# A Workshop on One Antibody Interface: Side Chains Against a DUF3768 Domain

The binder covers a patch of the target where a helical surface rich in alanine meets a strand carrying valines, with polar loop residues at the margin. The target is a DUF3768 domain-containing protein from the Rhizobium/Agrobacterium group, and the binder is an antibody Fv. Every structure and every outcome below is computed; nothing has been measured.

Target: MEKVVDPKIFRIRYLNDELRTEGSCRNGRVVAAGRLAQEHEKIGAVAAAVAAFDEWSDGDDPYGEHDFGKLDVDGEAVIWKIDYFSLDELHGSDHPEDPNVTVRILTLMFAEDY

Starting binder: VH: QVQLQESGPGLVKPSETLSLTCTVSGGSVSSSSYGWGWIRQPPGKGLEWIGSIYHLGITNYNPSLKSRVTISVDTSKNQFSLKMNSMTAADTAVYYCARIDFYFPIGNYVELVEYFAYWGQGTLVTVSS VL: QSALTQPPSVSGAPGQRVAISCTGSSANIGPGYAVHWYQQLPRTAPKLLIYGNSFRASGVPDRFSGSQSGTSASLVITGLQPEDEADYFCQSSEGIFTPHVFGTGTKVTVL

Co-folded model of the target and the binder:
């Protein structure tokens, strides 16, 4: 495993944590996908549990960006992830540390839809 | 159908603490599907969001009021409450409680944004000696 | 938090079309934000009219419509009726658990 020393990781982590825990950031969006998007009564509980998530592991967060996690919510396995897009949303962002040129999307889903 | 009803004093003296309660019926204040908010309107003026409380005790407050506002939930009474310290004449307003809904469908996804779906009737709070 | 700017008043005769603008900045309207609209009849609480830029709340007539473009949103009332005389407020939100920003309010007068 290669060790990457990139000071931008802490900036990315800060922006990812802001979106997840506060529900917004510049050019940030939160969406539900798959079965969760159809079961509207569960979205609030999933969103709140994801906002409270703090169980970081090297297996799920190897670079420390805080861009992915798994948790149980009321007996159901949930996955959340953050993806970075260019402002036109057609490509990945070349600068995920810069919220002015990055659309950051937090997706909530049941693990079966991952 | 959910209904919300504000209750509390109509008159508060300057420097005292306002305490208001919103009683929820036709739904549960502890529901993970919704948030709960407080909004105020000075007489003849516009609306100002005060703060919100969500599932698991997550709260968010208007930055201009944050230092003197606390919102809490009492699940046993199916109520949520507003406490606002250090009241002044500028705080005279009608105070509303409201249910916050989160959902905005986009194709096969649901974008999570907030809006105030249902409002209480409001209660006038006057700050006067 | 800056308020969203609305005209203080608009007016129209019955049957006419009126439009209410809600002007913000890239910090409160645009990508990642949704605009919602509330109707406040005289001496009553606000009522949700439009959410998510353009979705009508339950029971709202289709003569009310909303749209958003750039850093502005618009509420349009077609076929203006006397009962539409009210104050109208826009509100923006950005995701969940977030601060809310209301517009300055617009009084609609039916001539």
């Amino acid at each position: 495993m290669e060790k990457v020393v990139d000071p931008k990781i802490f900036r990315i982590r800060y922006l990812n944590d802001e979106l997840r825990t506060e529900g917004s950031c510049r050019n940030g969006r939160v969406v539900a996908a798959g079965r969760l998007a159809q079961e509207h009564e569960k979205i609030g509980a999933v969103a709140a549990a994801v906002a409270a998530f703090d169980e970081w592991s090297d297996g799920d967060d190897p670079y420390g960006e805080h861009d992915f996690g798994k948790l149980d919510v009321d007996g159901e396995a949930v996955i959340w992830k953050i993806d970075y897009f260019s402002l036109d949303e057609l490509h990945g962002s070349d600068h995920p540390e810069d919220p002015n040129v990055t659309v950051r999307i937090l997706t909530l889903m049941f693990a079966e839809d991952y | 159908q959910v209904q919300l009803q504000e209750s509390g004093p109509g008159l508060v003296k300057p420097s005292e603490t306002l305490s208001l309660t919103c009683t929820v019926s036709g739904g549960s204040v502890s529901s993970s599907s919704y948030g709960w908010g407080w909004i105020r309107q000075p007489p003849g003026k516009g609306l100002e969001w005060i703060g919100s409380i969500y599932h698991l005790g997550i709260t968010n407050y208007n930055p201009s009021l944050k230092s003197r506002v606390t919102i809490s939930v009492d699940t046993s009474k199916n109520q949520f409450s507003l406490k606002m310290n250090s009241m002044t004449a500028a705080d005279t307003a009608v105070y509303y409680c409201a249910r916050i809904d989160f959902y905005f469908p986009i194709g096969n996804y649901v974008e999570l944004v907030e809006y105030f779906a249902y409002w209480g009737q409001g209660t006038l709070v006057t700050v006067s000696s | 938090q800056s308020a969203l700017t609305q005209p203080p008043s608009v007016s129209g005769a019955p049957g006419q079309r009126v439009a209410i603008s809600c002007t913000g900045s890239s910090a409160n309207i645009g990508p990642g934000y949704a605009v919602h609209w509330y109707q406040q009849l005289p001496r009553t609480a606000p009522k949700l009219l439009i959410y998510g830029n353009s979705f009508r709340a339950s029971g709202v007539p289709d003569r009310f419509s909303g749209s958003q473009s750039g850093t502005s949103a618009s509420l349009v009332i077609t076929g203006l009726q006397p009962e539409d005389e009210a104050d109208y407020f826009c509100q923006s939100s950005e995701g969940i658990f977030t601060p809310h920003v209301f517009g300055t309010g617009t009084k609609v007068t039916v001539l």

Numbering runs sequentially along each chain, not by an antibody scheme. In the starting model, heavy-chain H55, L56 and I58 rest on the target's helical alanines A45 and A48. Heavy-chain V110 and L112 pair through their backbones with target strand residues A32 and V30, while light-chain F97 covers A47 and A48. Each candidate below is compared with the current lead, which at first is this starting design.

## 1. Heavy-chain S33T

Assume S33T were introduced in CDR-H1. Is binding to the target predicted to drop? Yes, and by a large margin, so the current lead stays. S33 uses its side chain to hydrogen-bond to the backbone of target E41. T33 has no reliable modelled position. Threonine keeps the hydroxyl but adds a methyl group, so extra bulk in a tight spot is a plausible cause.

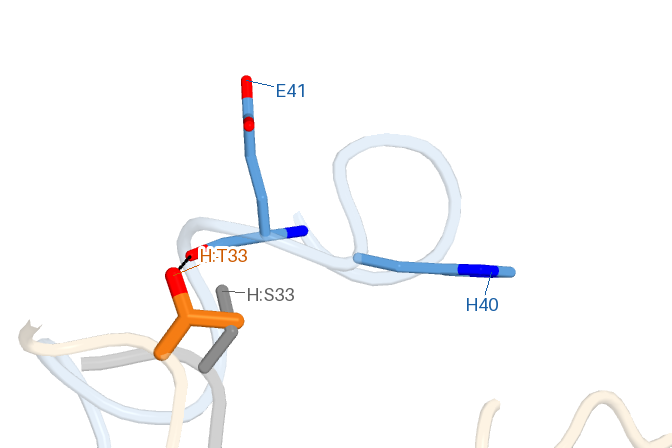
Close-up of heavy-chain S33T, old side chain gray and new one orange, with target residues H40 and E41 in blue. In every panel, a dashed line is a polar contact in that particular model; some don't hold up in repeat predictions, and the text doesn't count them.

## 2. Light-chain E94V/G95Y

Would you kindly tell me whether the E94V/G95Y variant is a gain or a loss for binding, in your view? Seemingly a loss, by prediction; neither replacement is kept. In CDR-L3, E94 lies against target S24 and G95 only grazes G23. The model cannot place V94 or Y95 with confidence. The pair swaps a charged side chain for a greasy one and adds a large ring beside a polar loop, which may suit it poorly, but the two effects can't be separated.

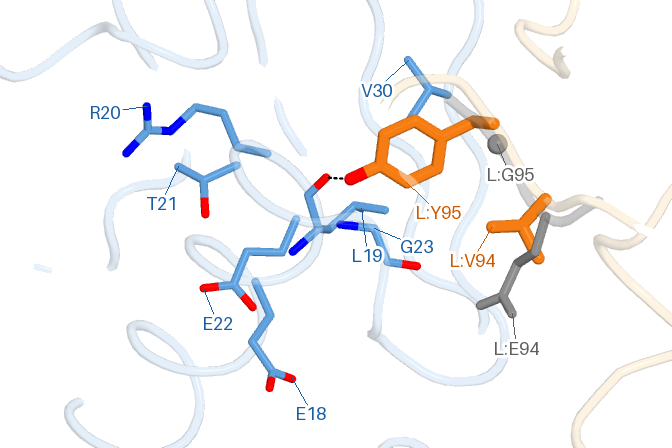
Close-up of light-chain E94V and G95Y near target residues E22, G23 and V30.

## 3. Heavy-chain H55W/V110M

If H55W/V110M were adopted, would it be worth keeping for binding purposes? No, predicted binding declines with it, and the lead is unchanged. H55 in CDR-H2 sits on target A45 and A48. V110 in CDR-H3 shares a backbone hydrogen bond with A32 and fills space beside A37 and I43. Neither new side chain is placed reliably. Both are larger than the originals, so crowding is a fair inference, though either could be responsible.

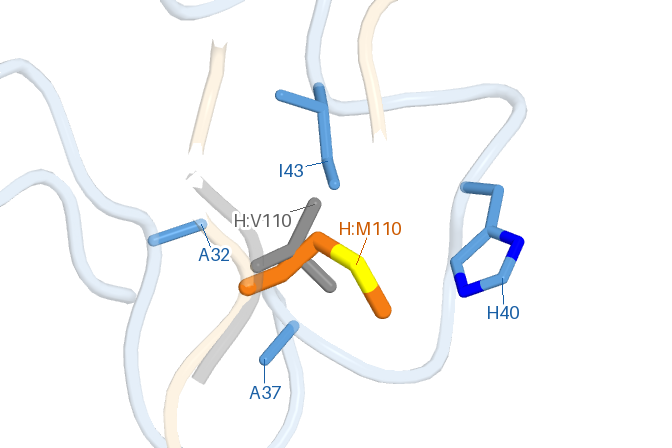
Close-up of heavy-chain V110M with target residues A32, A37, H40 and I43.

## 4. Heavy-chain Y103G

Does Y103G strengthen or weaken the complex with the target? It strengthens it, with a large predicted gain, and G103 enters the current lead. Y103 in CDR-H3 leans on target H40; G103 makes no lasting contact. Elsewhere, light-chain I96 gains A47 while heavy-chain E111 loses V31. That exchange doesn't account for so large a gain. Perhaps the bulky ring was a poor fit that glycine removes.

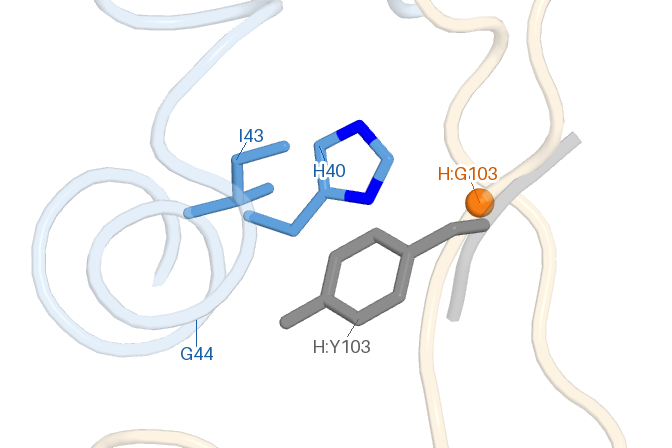
Close-up of heavy-chain Y103G with target residues H40, I43 and G44.

## 5. Heavy-chain S32I with light-chain F97L

Assume S32I/F97L were introduced. Is binding to the target predicted to drop? Yes, heavily, so both are set aside. In the lead, S32 of CDR-H1 meets target A45 and shares a backbone hydrogen bond with it, while F97 of CDR-L3 spreads over A47, A48 and A51. Neither I32 nor L97 has a dependable modelled position. Losing an aromatic ring over the alanines may matter, but this pair can't show which replacement does the harm.

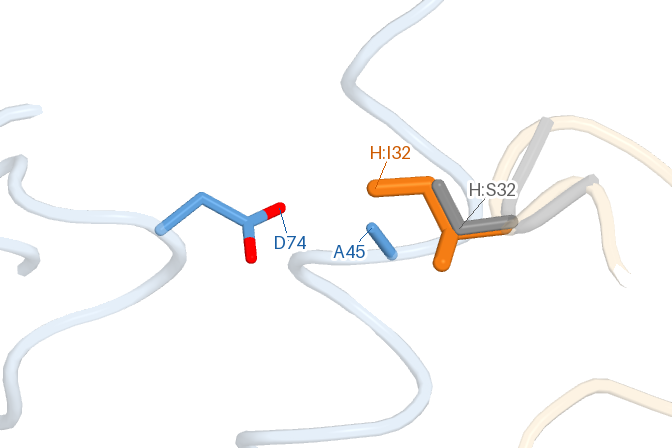
Close-up of heavy-chain S32I laid onto the earlier design's pose, with target residues A45 and D74.

## 6. Light-chain T98S

Would you kindly tell me whether the T98S variant is a gain or a loss for binding, in your view? Seemingly neither; the prediction is a wash, and T98 stays in the lead for now. T98 in CDR-L3 rests on target G23, whereas S98 only brushes E22 and S24. The neighbouring E94 also loses its hydrogen bond to S24. Serine keeps the hydroxyl and gives up just a methyl group, a small change that may explain the small effect.

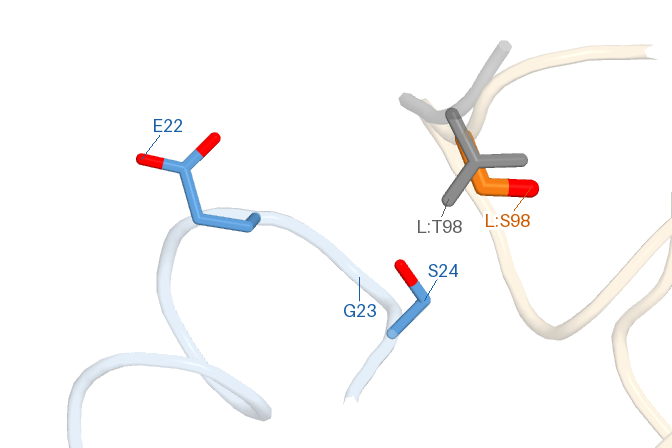
Close-up of light-chain T98S with target residues E22, G23 and S24.

## 7. Heavy-chain L112R

If L112R were adopted, would it be worth keeping for binding purposes? No, predicted binding falls sharply, and L112 remains. This CDR-H3 leucine nestles against target V30, V31 and I43, and its backbone hydrogen-bonds with that of V30. R112 can't be placed with confidence. The likely trouble is a long, charged side chain where the target offers greasy ones.

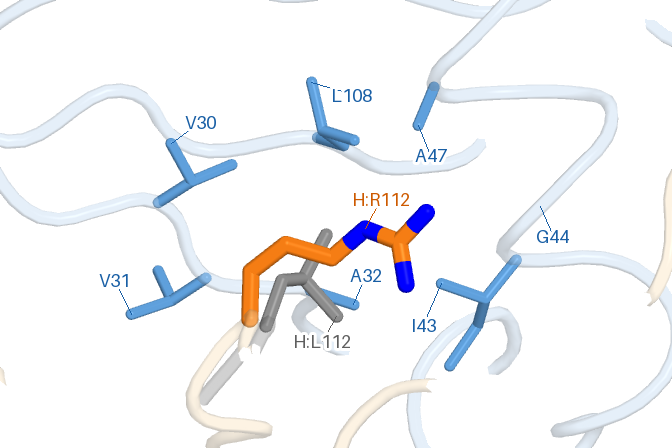
Close-up of heavy-chain L112R laid onto the earlier design's pose, with target residues V30, V31 and I43 among those drawn.

## 8. Heavy-chain L56A with light-chain I96K

Does L56A/I96K strengthen or weaken the complex with the target? It weakens it greatly, by prediction, and the lead stands. L56 in CDR-H2 covers target A48, but A56 is too short to hold a steady contact. K96 in CDR-L3 still reaches A47, as I96 does. Heavy-chain F102 loses G44 and light-chain E94 loses S24, while heavy-chain L112 gains A32. Lost greasy surface at 56 and an added charge at 96 are both reasonable suspects.

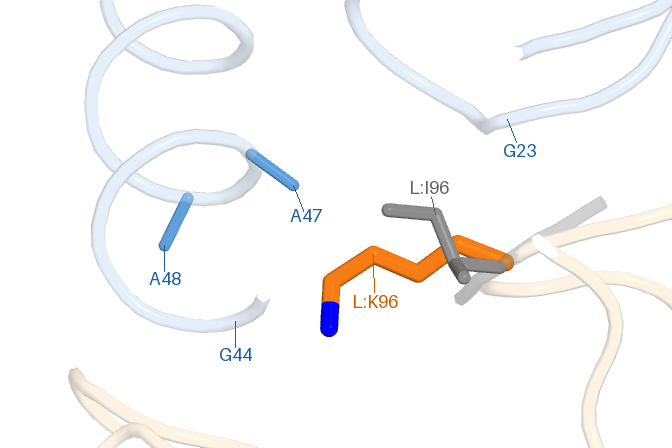
Close-up of light-chain I96K with target residues G23, G44, A47 and A48.

## 9. Light-chain F97M

Assume F97M were introduced. Is binding to the target predicted to drop? Yes, by a wide margin, so F97 is retained. The phenylalanine touches target A47, A48 and A51; M97 holds on to A48 alone. Heavy-chain L56 loses its own contact with A48 as well. Here the replacement stands by itself, which suggests that the broad, flat ring covers these small alanines better than a flexible chain.

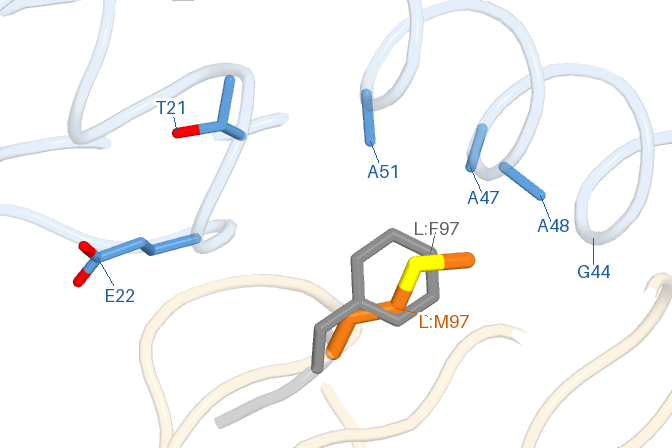
Close-up of light-chain F97M with target residues A47, A48 and A51 among those drawn.

## 10. Light-chain G32N

Would you kindly tell me whether the G32N variant is a gain or a loss for binding, in your view? Seemingly a gain, by prediction, and N32 joins G103 in the current lead. G32 in CDR-L1 merely skims target G28 and R29. N32 hydrogen-bonds to N27 and R29 and lies against N27. Heavy-chain E111 trades its salt bridge with R29 for simple packing. A polar side chain plausibly suits this polar edge.

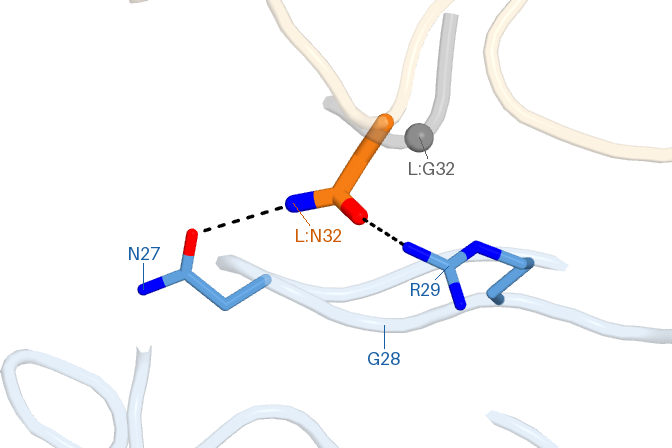
Close-up of light-chain G32N with target residues N27, G28 and R29.

## 11. Heavy-chain E111L with light-chain T98S

If E111L/T98S were adopted, would it be worth keeping for binding purposes? Yes, predicted binding improves, and both replacements enter the lead. L111 in CDR-H3 lies against target R29, as E111 did. S98 trades T98's contact with G23 for faint touches on E22 and S24. Light-chain N32 gains packing on R29, while E94 loses its packing on S24. T98S alone made little difference in an earlier lead, so E111L is the likelier source, though it isn't tested alone.

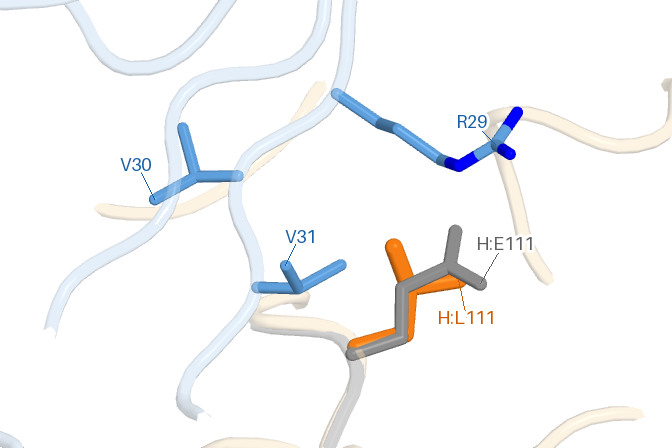
Close-up of heavy-chain E111L with target residues R29, V30 and V31.

## 12. Heavy-chain S32I

Does S32I strengthen or weaken the complex with the target? It weakens it, by prediction, so S32 stays. I32 keeps both the packing on target A45 and the backbone hydrogen bond with it, and heavy-chain L112 even gains A32. The contacts therefore don't explain the loss. The larger, greasier side chain may carry a cost they don't show.

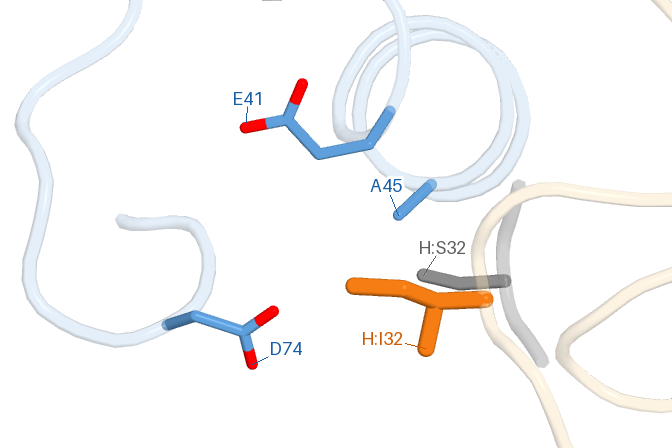
Close-up of heavy-chain S32I with target residues E41, A45 and D74.

## 13. Heavy-chain Y109R

Assume Y109R were introduced. Is binding to the target predicted to drop? No, it is predicted to stay level, and the lead keeps Y109. Tyrosine and arginine at this CDR-H3 position both lie against target V31 and A33. Both are long side chains, which may be why one can stand in for the other.

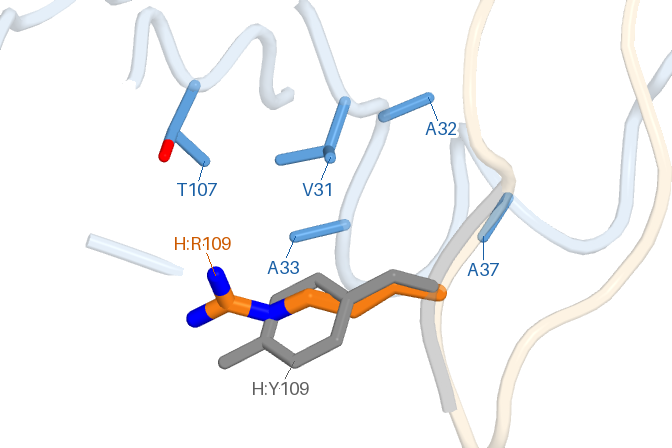
Close-up of heavy-chain Y109R with target residues V31, A32 and A33 among those drawn.

## 14. Light-chain Y33W

Would you kindly tell me whether the Y33W variant is a gain or a loss for binding, in your view? Seemingly neither; predicted binding hardly moves, and Y33 remains. This CDR-L1 tyrosine only grazes target C25 and N27, and W33 has no steady contact. Heavy-chain L56 gains A49 while light-chain N32 loses G28. With so little contact at stake, a small effect is unsurprising.

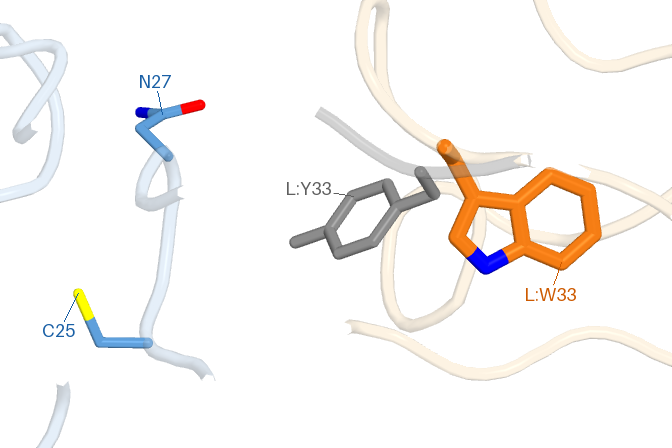
Close-up of light-chain Y33W with target residues C25 and N27.

## 15. Light-chain Y33F

If Y33F were adopted, would it be worth keeping for binding purposes? Not especially; predicted binding barely changes, and the lead is untouched. F33 loses the faint touches on target C25 and N27, while heavy-chain L112 gains A32. Phenylalanine is tyrosine without its hydroxyl, so that group seems to contribute little here.

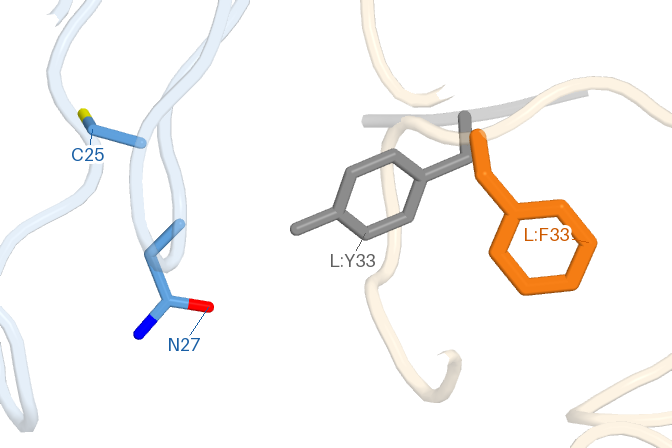
Close-up of light-chain Y33F with target residues C25 and N27.

## 16. Heavy-chain L56D with light-chain G95L

Does L56D/G95L strengthen or weaken the complex with the target? It weakens it severely, by prediction, and neither is kept. L56 covers target A48, whereas D56 just skims A48 and A49. L95 goes from G95's light touch to real packing on L19, G23 and R29, yet heavy-chain H55 loses A48. A charge facing alanines is a likely burden, though the pair leaves the blame unsettled.

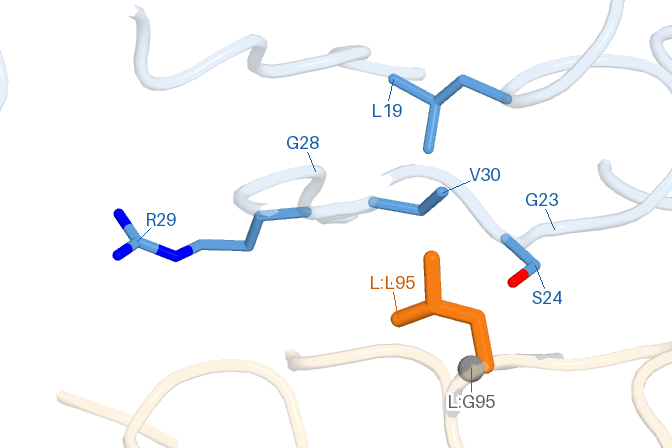
Close-up of light-chain G95L with target residues L19, G23 and R29 among those drawn.

## 17. Heavy-chain Y109A

Assume Y109A were introduced. Is binding to the target predicted to drop? No, it is predicted to stay level, and Y109 is kept. The tyrosine's packing on target V31 and A33 shrinks to slight touches on V31, A32 and A37. Since arginine also leaves binding level, the side chain here seems to matter little, whatever its length.

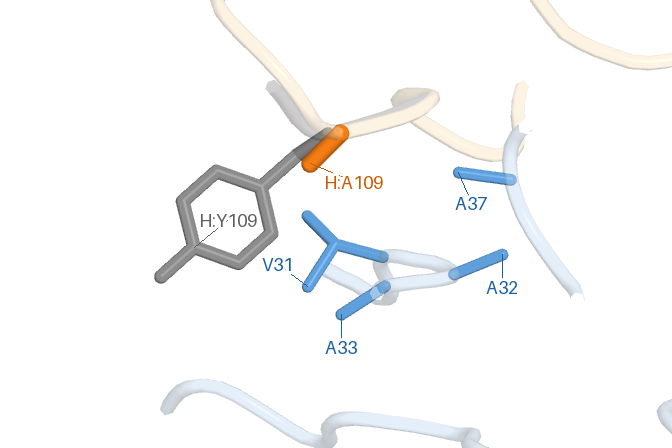
Close-up of heavy-chain Y109A with target residues V31, A32, A33 and A37.

## The best design overall

The best design is the lead formed by heavy-chain Y103G and E111L with light-chain G32N and T98S. It is predicted to bind far better than the starting design, and its modelled interface is confident.

Final binder: VH: QVQLQESGPGLVKPSETLSLTCTVSGGSVSSSSYGWGWIRQPPGKGLEWIGSIYHLGITNYNPSLKSRVTISVDTSKNQFSLKMNSMTAADTAVYYCARIDFGFPIGNYVLLVEYFAYWGQGTLVTVSS VL: QSALTQPPSVSGAPGQRVAISCTGSSANIGPNYAVHWYQQLPRTAPKLLIYGNSFRASGVPDRFSGSQSGTSASLVITGLQPEDEADYFCQSSEGIFSPHVFGTGTKVTVL

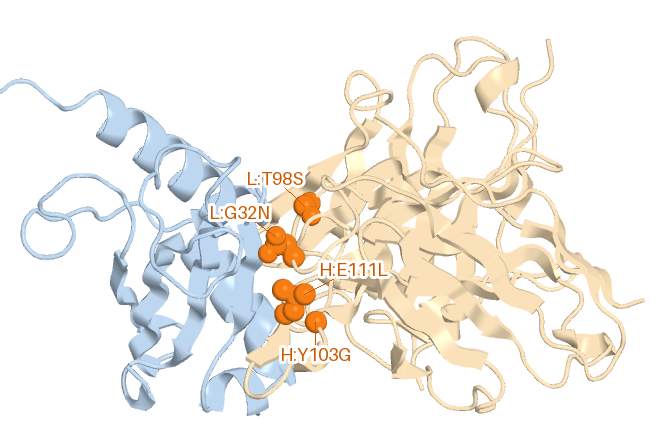
The whole final complex, with the target pale blue, the binder pale orange and the side chains that differ from the start as orange spheres.

## What this target wants from a binder

The predictions favor a snug, greasy cover over the helical alanines. Light-chain 97 should stay phenylalanine: methionine alone fares far worse, and leucine fails in a pair. Heavy-chain 56 probably wants leucine, since alanine and aspartate both sit in poor pairs. Heavy-chain 112 wants a greasy side chain against V30, V31 and I43, not arginine.

Small residues suit the heavy-chain positions near the helix. Serine is favored at 33, where even threonine costs a great deal, and at 32, where isoleucine hurts. Glycine is strongly favored over tyrosine at 103. Larger side chains at 55 and 110 look unwise, although they were only tried together.

At the polar edge, asparagine at light-chain 32 is favored for reaching N27 and R29. Leucine at heavy-chain 111 is probably helpful beside R29. Keeping light-chain E94 and G95 looks prudent, but their replacements came only in pairs. Light-chain 33 and 98 and heavy-chain 109 tolerate the changes tried, so they offer room for other needs. Above all, avoid putting charge against the greasy patch or bulk where the fit is close.